The target is the alkaline shock family protein YloU from Actinomycetes.

Target sequence: MSTIDQRHAPVNTEPMRQAFAHEAVVAMEADGDIRALGAAITVALCGHWEHDPPCPLAPHHTAAERFGAKIRLRVLFATDPAAEADVRGRIEGALARTGLNGPDGVTTRWQVHSARPSPVREDEAEHAERLVQA

Starting nanobody, numbered sequentially rather than by an antibody scheme: QVQLQESGGGLVQAGGSLRLSCAASGTTFEIFGGGWYRQAPGKERELVAGILLFVPIKYADSVKGRFTISRDNAKNTVYLQMNSLKPEDTAVYYCAVILSRRRGGWYSDVYWGQGTQVTVSS

Predicted complex (target, then binder):
């Protein structure tokens, strides 16, 4: 933290990012490709390569873990607190889709069972800070 | 530590072809998405081609039918095949990749290559 130079610096007008988490449970058949969930979320948050990377709205990480027919998702994201509701709405909108076509022509289908905000965990603090600084 | 190795640029005559490669190393992650951008002097950087799993491939209008993006997961490499090159294709080309674990774990973060010069002479 550099506080000495801040007294004489111009007022910072850039958005201030904070870290947030969102989690969901999704039903998916055993042969479904869990990467489709990651793609759906990233397209919803960052677009389809329509802007220069990184993701200006919400740098994020999506973790997915399969437990049989259920997938547990966790999205760790960084955004301006004023945009938090927008980002969460985009995540839930992406998950409300029922599927995506894969590169092999096979459709991966899913159904969201639950989705909700979650606190950032202590063991995620370093990762969350990297997203904030992205 | 992820490293990107870009190659395949250089000087070519109009009508010629080049193949750019962008290989990711230093990681067990695989390429989830890849893109090629270009920037000519005095111009803004523009997307040339983008590939992302589960999403249709995107091309800039100016390169459609001449350029082809592809991905080789076994080599962790994204390619840009550039045919019928024109002087207006002259630029520094940058690859950008998104990496993922196959079994879950995606970053929005993009790893950029260093840029490779493509020069197309009349």
């Amino acid at each position: 933290m550099s506080t000495i130079d801040q007294r004489h610096a111009p007022v910072n007008t850039e958005p201030m990012r904070q870290a947030f988490a969102h989690e969901a449970v999704v039903a998916m058949e055993a042969d479904g490709d869990i990467r489709a969930l990651g793609a759906a979320i990233t397209v919803a948050l960052c677009g389809h390569w329509e802007h220069d990377p990184p993701c200006p709205l919400a740098p994020h990480h999506t973790a997915a873990e399969r437990f049989g027919a259920k997938i547990r998702l966790r999205v760790l994201f960084a955004t301006d607190p004023a945009a938090e509701a927008d980002v969460r709405g985009r995540i839930e909108g992406a998950l409300a889709r029922t599927g995506l076509n894969g590169p092999d022509g096979v459709t991966t289908r899913w159904q969201v069972h639950s989705a909700r905000p979650s606190p950032v965990r202590e063991d995620e603090a370093e990762h969350a800070e990297r997203l904030v600084q992205a | 530590q992820v490293q990107l190795q870009e190659s395949g640029g250089g000087l070519v005559q109009a009508g010629g072809s080049l193949r750019l490669s962008c290989a990711a190393s230093g990681t067990t992650f695989e390429i989830f998405g890849g893109g090629w951008y270009r920037q000519a002097p005095g111009k803004e950087r523009e997307l040339v081609a983008g590939i992302l799993l589960f999403v249709p491939i995107k091309y800039a209008d100016s390169v459609k039918g001449r350029f082809t993006i592809s991905r080789d997961n076994a080599k962790n490499t994204v390619y840009l095949q550039m045919n019928s090159l024109k002087p207006e294709d002259t630029a520094v080309y940058y690859c950008a990749v998104i990496l993922s674990r196959r079994r879950g774990g995606w970053y929005s973060d993009v790893y950029w290559g260093q840029g490779t010069q493509v020069t197309v002479s009349s």

All structures and binding effects described here were predicted by computation, and none was measured.

The first variant was Val55Phe, in CDR2, where the valine had rested against the target's His48. The modelled interface improved, and this became the running best. Phe55 kept His48 and added target Ala39, Ala40, Val43 and Leu100, so the ring probably covered a hydrophobic patch beyond valine's reach.

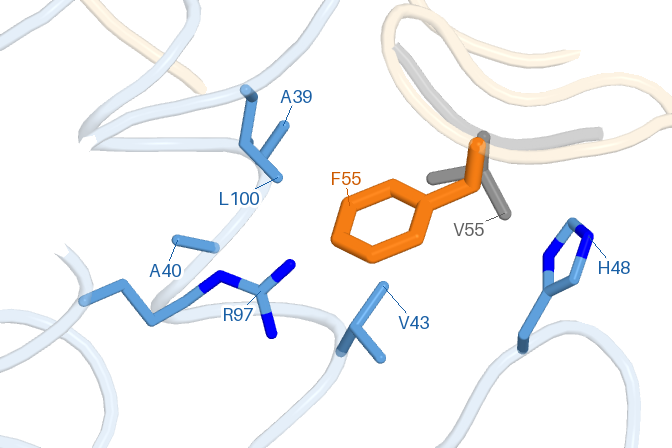
Val55Phe, with the old side chain gray, the new one orange, and target residues including Ala39, Val43 and Leu100 blue. The close-ups each come from a single predicted structure, whose polar contacts are dashed; some don't hold up in repeat predictions, and the text doesn't count them.

Phe32Leu+Phe55Val+Ser108Asp touched all three CDRs. Phe32 had lain against target Gly38 and Ala39, Phe55 had covered the hydrophobic patch, and Ser108 had contacted target Pro59 and hydrogen-bonded to the His60 backbone. The variant ranked worse. Asp108 bonded to the target backbone at Cys55 and His60, but Leu32 and Val55 made only glancing contacts. Undoing the earlier gain was a plausible cause, though not an isolated one.

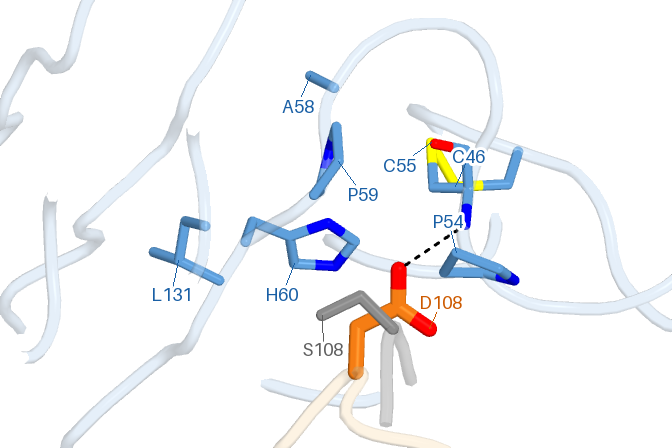
Ser108Asp near target Cys55, Pro59 and His60.

Phe54Asn replaced a CDR2 ring that sat among target Asp33, Arg35, Ala36, Ala39, Leu100, Gly102 and Pro103. The predicted loss was large, and no reliable binding pose emerged. A small polar amide presumably could not replace such broad packing.

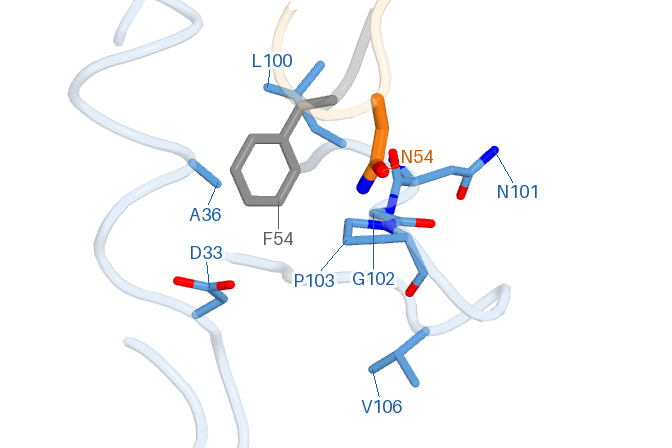
Phe54Asn overlaid on the earlier design's pose, with target Asp33, Ala36, Leu100 and Pro103.

Gly34Ala+Phe54Tyr+Arg102Gly altered the same ring, a CDR1 glycine that grazed target Trp49, and a CDR3 arginine with no stable partner. It came out behind in the prediction. Tyr54 kept most of the packing and hydrogen-bonded to target Asp33, but no longer lay against Pro103. The binder's Ile51 also lost its backbone hydrogen bond to Trp49. Any of the three mutations could have been responsible.

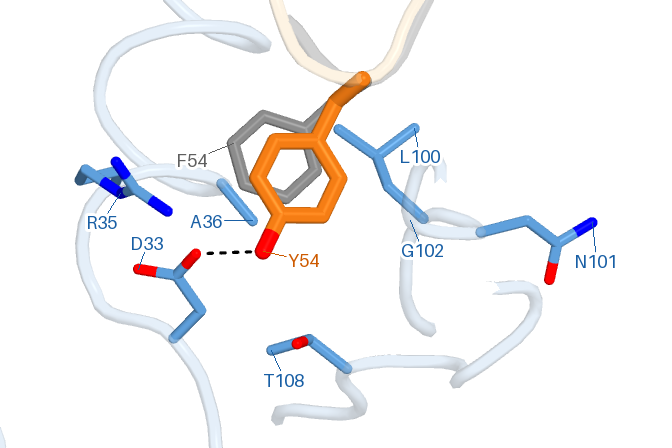
Phe54Tyr among target Asp33, Arg35, Ala36 and Leu100.

Gly33Asp+Ile51Gln+Phe54Leu again changed the ring, together with Gly33, which brushed target Trp49, and Ile51, which shared a backbone hydrogen bond with it. The modelled interface deteriorated sharply, leaving no trustworthy pose. Losing the aromatic ring may have contributed, as may the new polar groups.

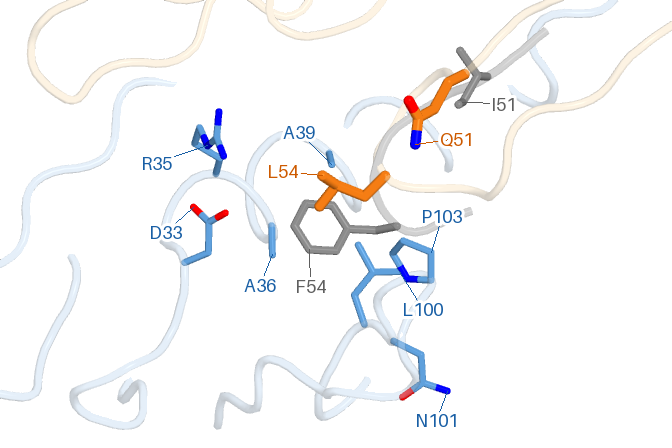
Phe54Leu and Ile51Gln, with target Arg35, Ala36, Ala39 and Leu100.

Leu52Asn changed a CDR2 residue in only light contact with target Val43, His48 and Trp49. It ranked far worse. The binder shifted, with Asn52 skimming target Ala39, Val43 and Pro103, and its Tyr37 and Ile51 lost their interactions with Trp49. The leucine may have helped position the loop despite touching little itself.

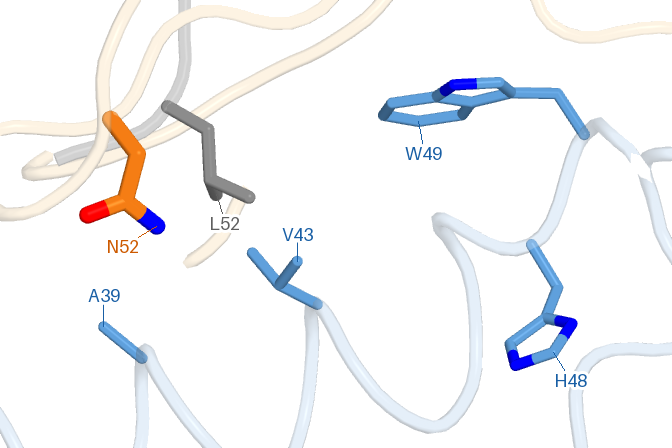
Leu52Asn beside target Ala39, Val43, His48 and Trp49.

In Gly34Glu+Gly35Asp+Arg103Leu, both glycines had been at the edge of target Trp49, and the CDR3 arginine had lightly touched target Ile34 and Ala64. A large predicted loss followed, with no dependable pose. Acidic side chains may have been hard to accommodate where there had been none, though the arginine's role was not separated.

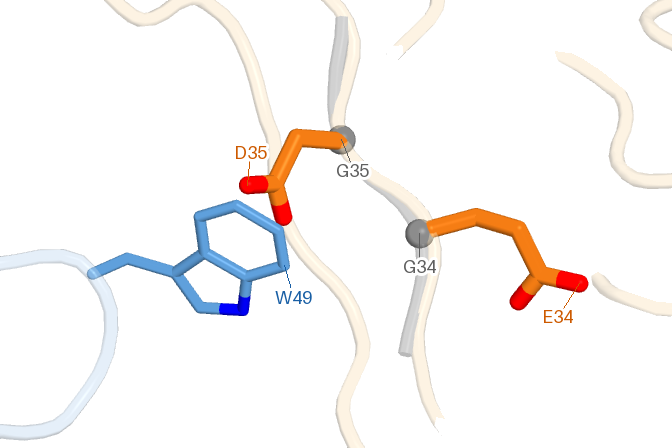
Gly34Glu and Gly35Asp overlaid on the earlier design's pose, with target Trp49.

Phe54His put a smaller, more polar ring into the site between target Ala36 and Leu100. The variant came out far behind in the prediction. His54 hydrogen-bonded to target Asp33 but packed only against Ala36 and Leu100, suggesting that a polar bond was poor compensation for lost nonpolar surface.

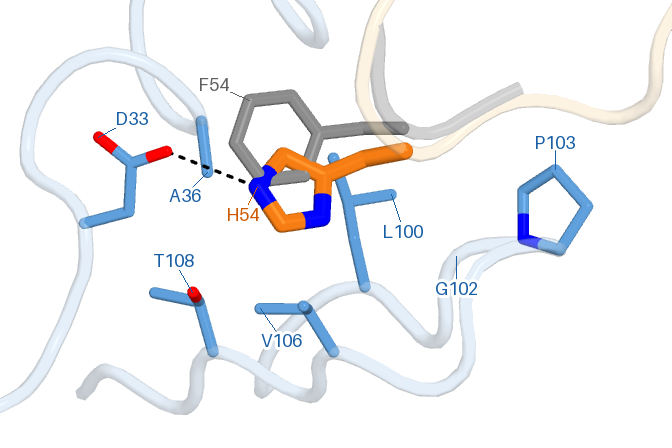
Phe54His with target Asp33, Ala36, Leu100 and Pro103.

Phe55Ser removed the ring covering target Ala39, Ala40, Val43, His48 and Leu100. The modelled interface deteriorated greatly, and the binder could not be placed with confidence. Serine was probably too short and polar for this patch.

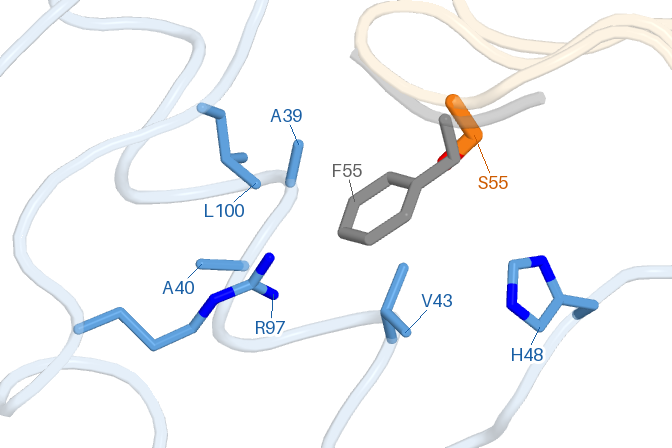
Phe55Ser facing target Ala39, Ala40, Val43 and Leu100.

Gly34Ala+Leu52Ser+Ser108Leu changed two residues on the fringe of target Trp49, plus the serine bonded to the backbone of target His60. It ranked far worse and gave no convincing pose. Another polar replacement for Leu52 was a reasonable suspect, but the other mutations could also have mattered.

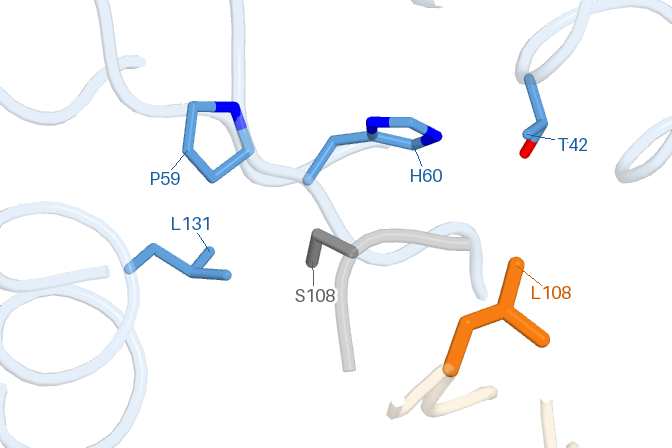
Ser108Leu overlaid on the earlier design's pose, near target Pro59 and His60.

Phe32Tyr+Phe55Ala+Tyr107Arg replaced the ring on target Gly38 and Ala39, the ring on the hydrophobic patch, and a CDR3 tyrosine that grazed target His60. The result was a large predicted loss. In a shifted pose, Arg107 hydrogen-bonded to target His61 and lay against Ala63, but Tyr32 only brushed Arg35 and Ala55 had no lasting contact. The binder's backbone bonds to target His48 and Trp49 also disappeared. Uncovering the patch probably contributed.

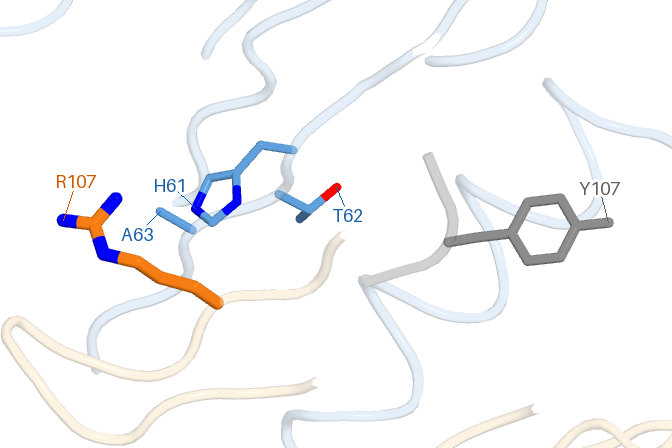
Tyr107Arg with target His61, Thr62 and Ala63, the old binder overlaid on the new pose.

Gly34Met lengthened the residue at the margin of target Trp49. The modelled interface deteriorated. Met34 still hardly touched Trp49, while Ile51 lost its backbone bond to it, and Phe54 and Phe55 came away from target Pro103 and Ala40, respectively. The added bulk may have nudged CDR2 out of place.

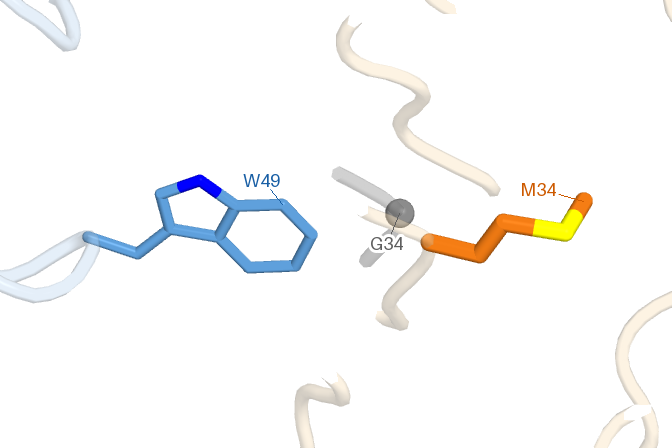
Gly34Met next to target Trp49.

Phe32Val shrank the CDR1 residue lying on target Gly38 and Ala39. This variant came out far ahead in the prediction and became the running best, with Phe55 retained. Val32 made no consistent target contact, but the binder's Trp106 now packed against target Ala39 and Thr42 and hydrogen-bonded to Thr42. The smaller residue may have made room for the tryptophan. Similar Trp106 contacts had appeared with Leu32, in a variant that lacked Phe55.

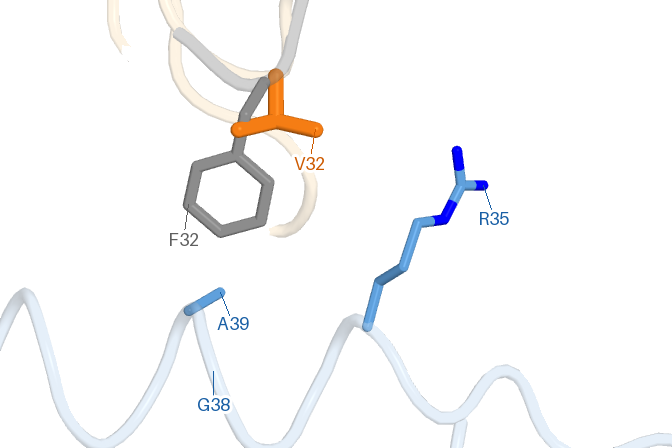
Phe32Val near target Arg35, Gly38 and Ala39.

Lys58Glu reversed the charge of a CDR2 residue that lightly touched target His48, Trp49 and Glu50. It ranked far worse than the new running best. Glu58 hydrogen-bonded to His48 but sat close to Glu50, and the binder lost backbone bonds from Pro56 to His48 and from Gly104 to target Ala64. Repulsion between the glutamates was the likely reason.

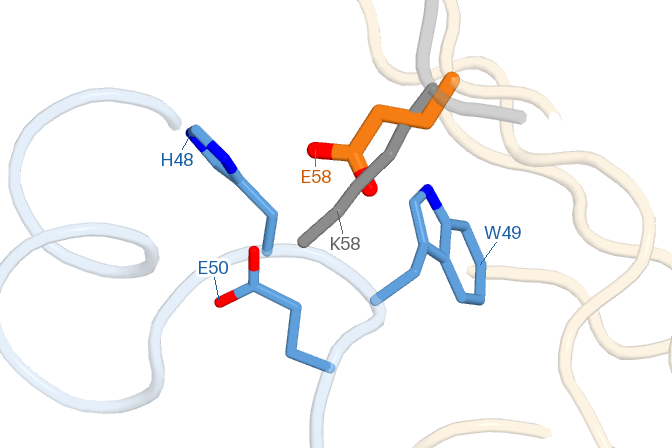
Lys58Glu beside target His48, Trp49 and Glu50.

Val32Phe+Asp109Glu+Val110Ser restored the CDR1 ring and changed two CDR3 residues. Val32 had lacked a stable partner, Asp109 had skimmed target Pro59, Leu131 and Ala134, and Val110 had rested on target Pro53. The combination gave a predicted gain and became the running best. The pose shifted, and Phe32 settled against target Arg35, Gly38 and Ala39. Glu109 hydrogen-bonded to target His61 and His127 and packed against Leu131, while Ser110 bonded to the His60 backbone. These bonds may have outweighed the loss of the binder's Glu30 salt bridge to Arg35 and its Tyr37 packing on Trp49 and Pro53, but no single mutation could be credited.

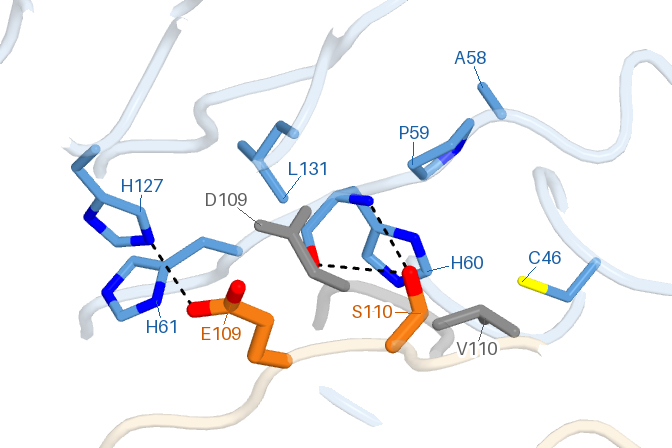
Asp109Glu and Val110Ser with target His60, His61, His127 and Leu131, the old binder overlaid on the new pose.

The best design overall was therefore Val55Phe+Asp109Glu+Val110Ser, with position 32 back at its original phenylalanine. It ranked far better than the start and had a confidently predicted interface.

Final sequence: QVQLQESGGGLVQAGGSLRLSCAASGTTFEIFGGGWYRQAPGKERELVAGILLFFPIKYADSVKGRFTISRDNAKNTVYLQMNSLKPEDTAVYYCAVILSRRRGGWYSESYWGQGTQVTVSS

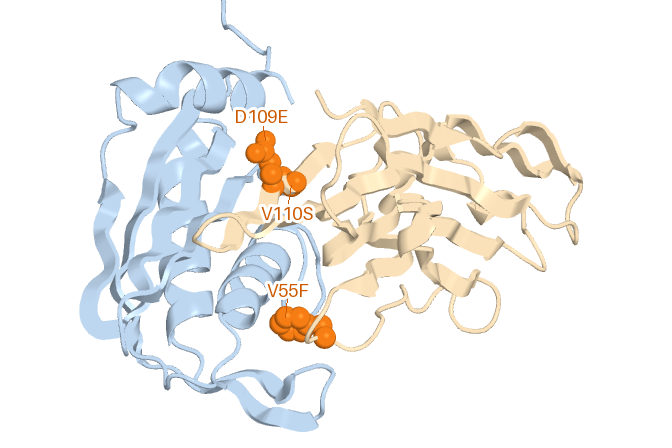
The final complex, with the target pale blue, the binder pale orange, and side chains that differ from the start as orange spheres.

Against this target, the predictions favored a hydrophobic CDR2: Phe54 among target Ala36, Leu100 and Pro103, Phe55 over Ala39, Ala40 and Val43, and Leu52 alongside. In the best design, CDR3 added Trp106 against target Ile34, Arg35 and Gly38, backbone bonds along the strand from His60 to Ala64, and polar contacts from Glu109 and Ser110, which were tested only in combination. Binder position 32 depended on context, with valine favored as a single mutation but phenylalanine present in the best pose. The predictions argued against small or polar residues at binder positions 54 and 55, a polar residue at 52, bulk in place of Gly34, and an acid at 58 facing the target's Glu50.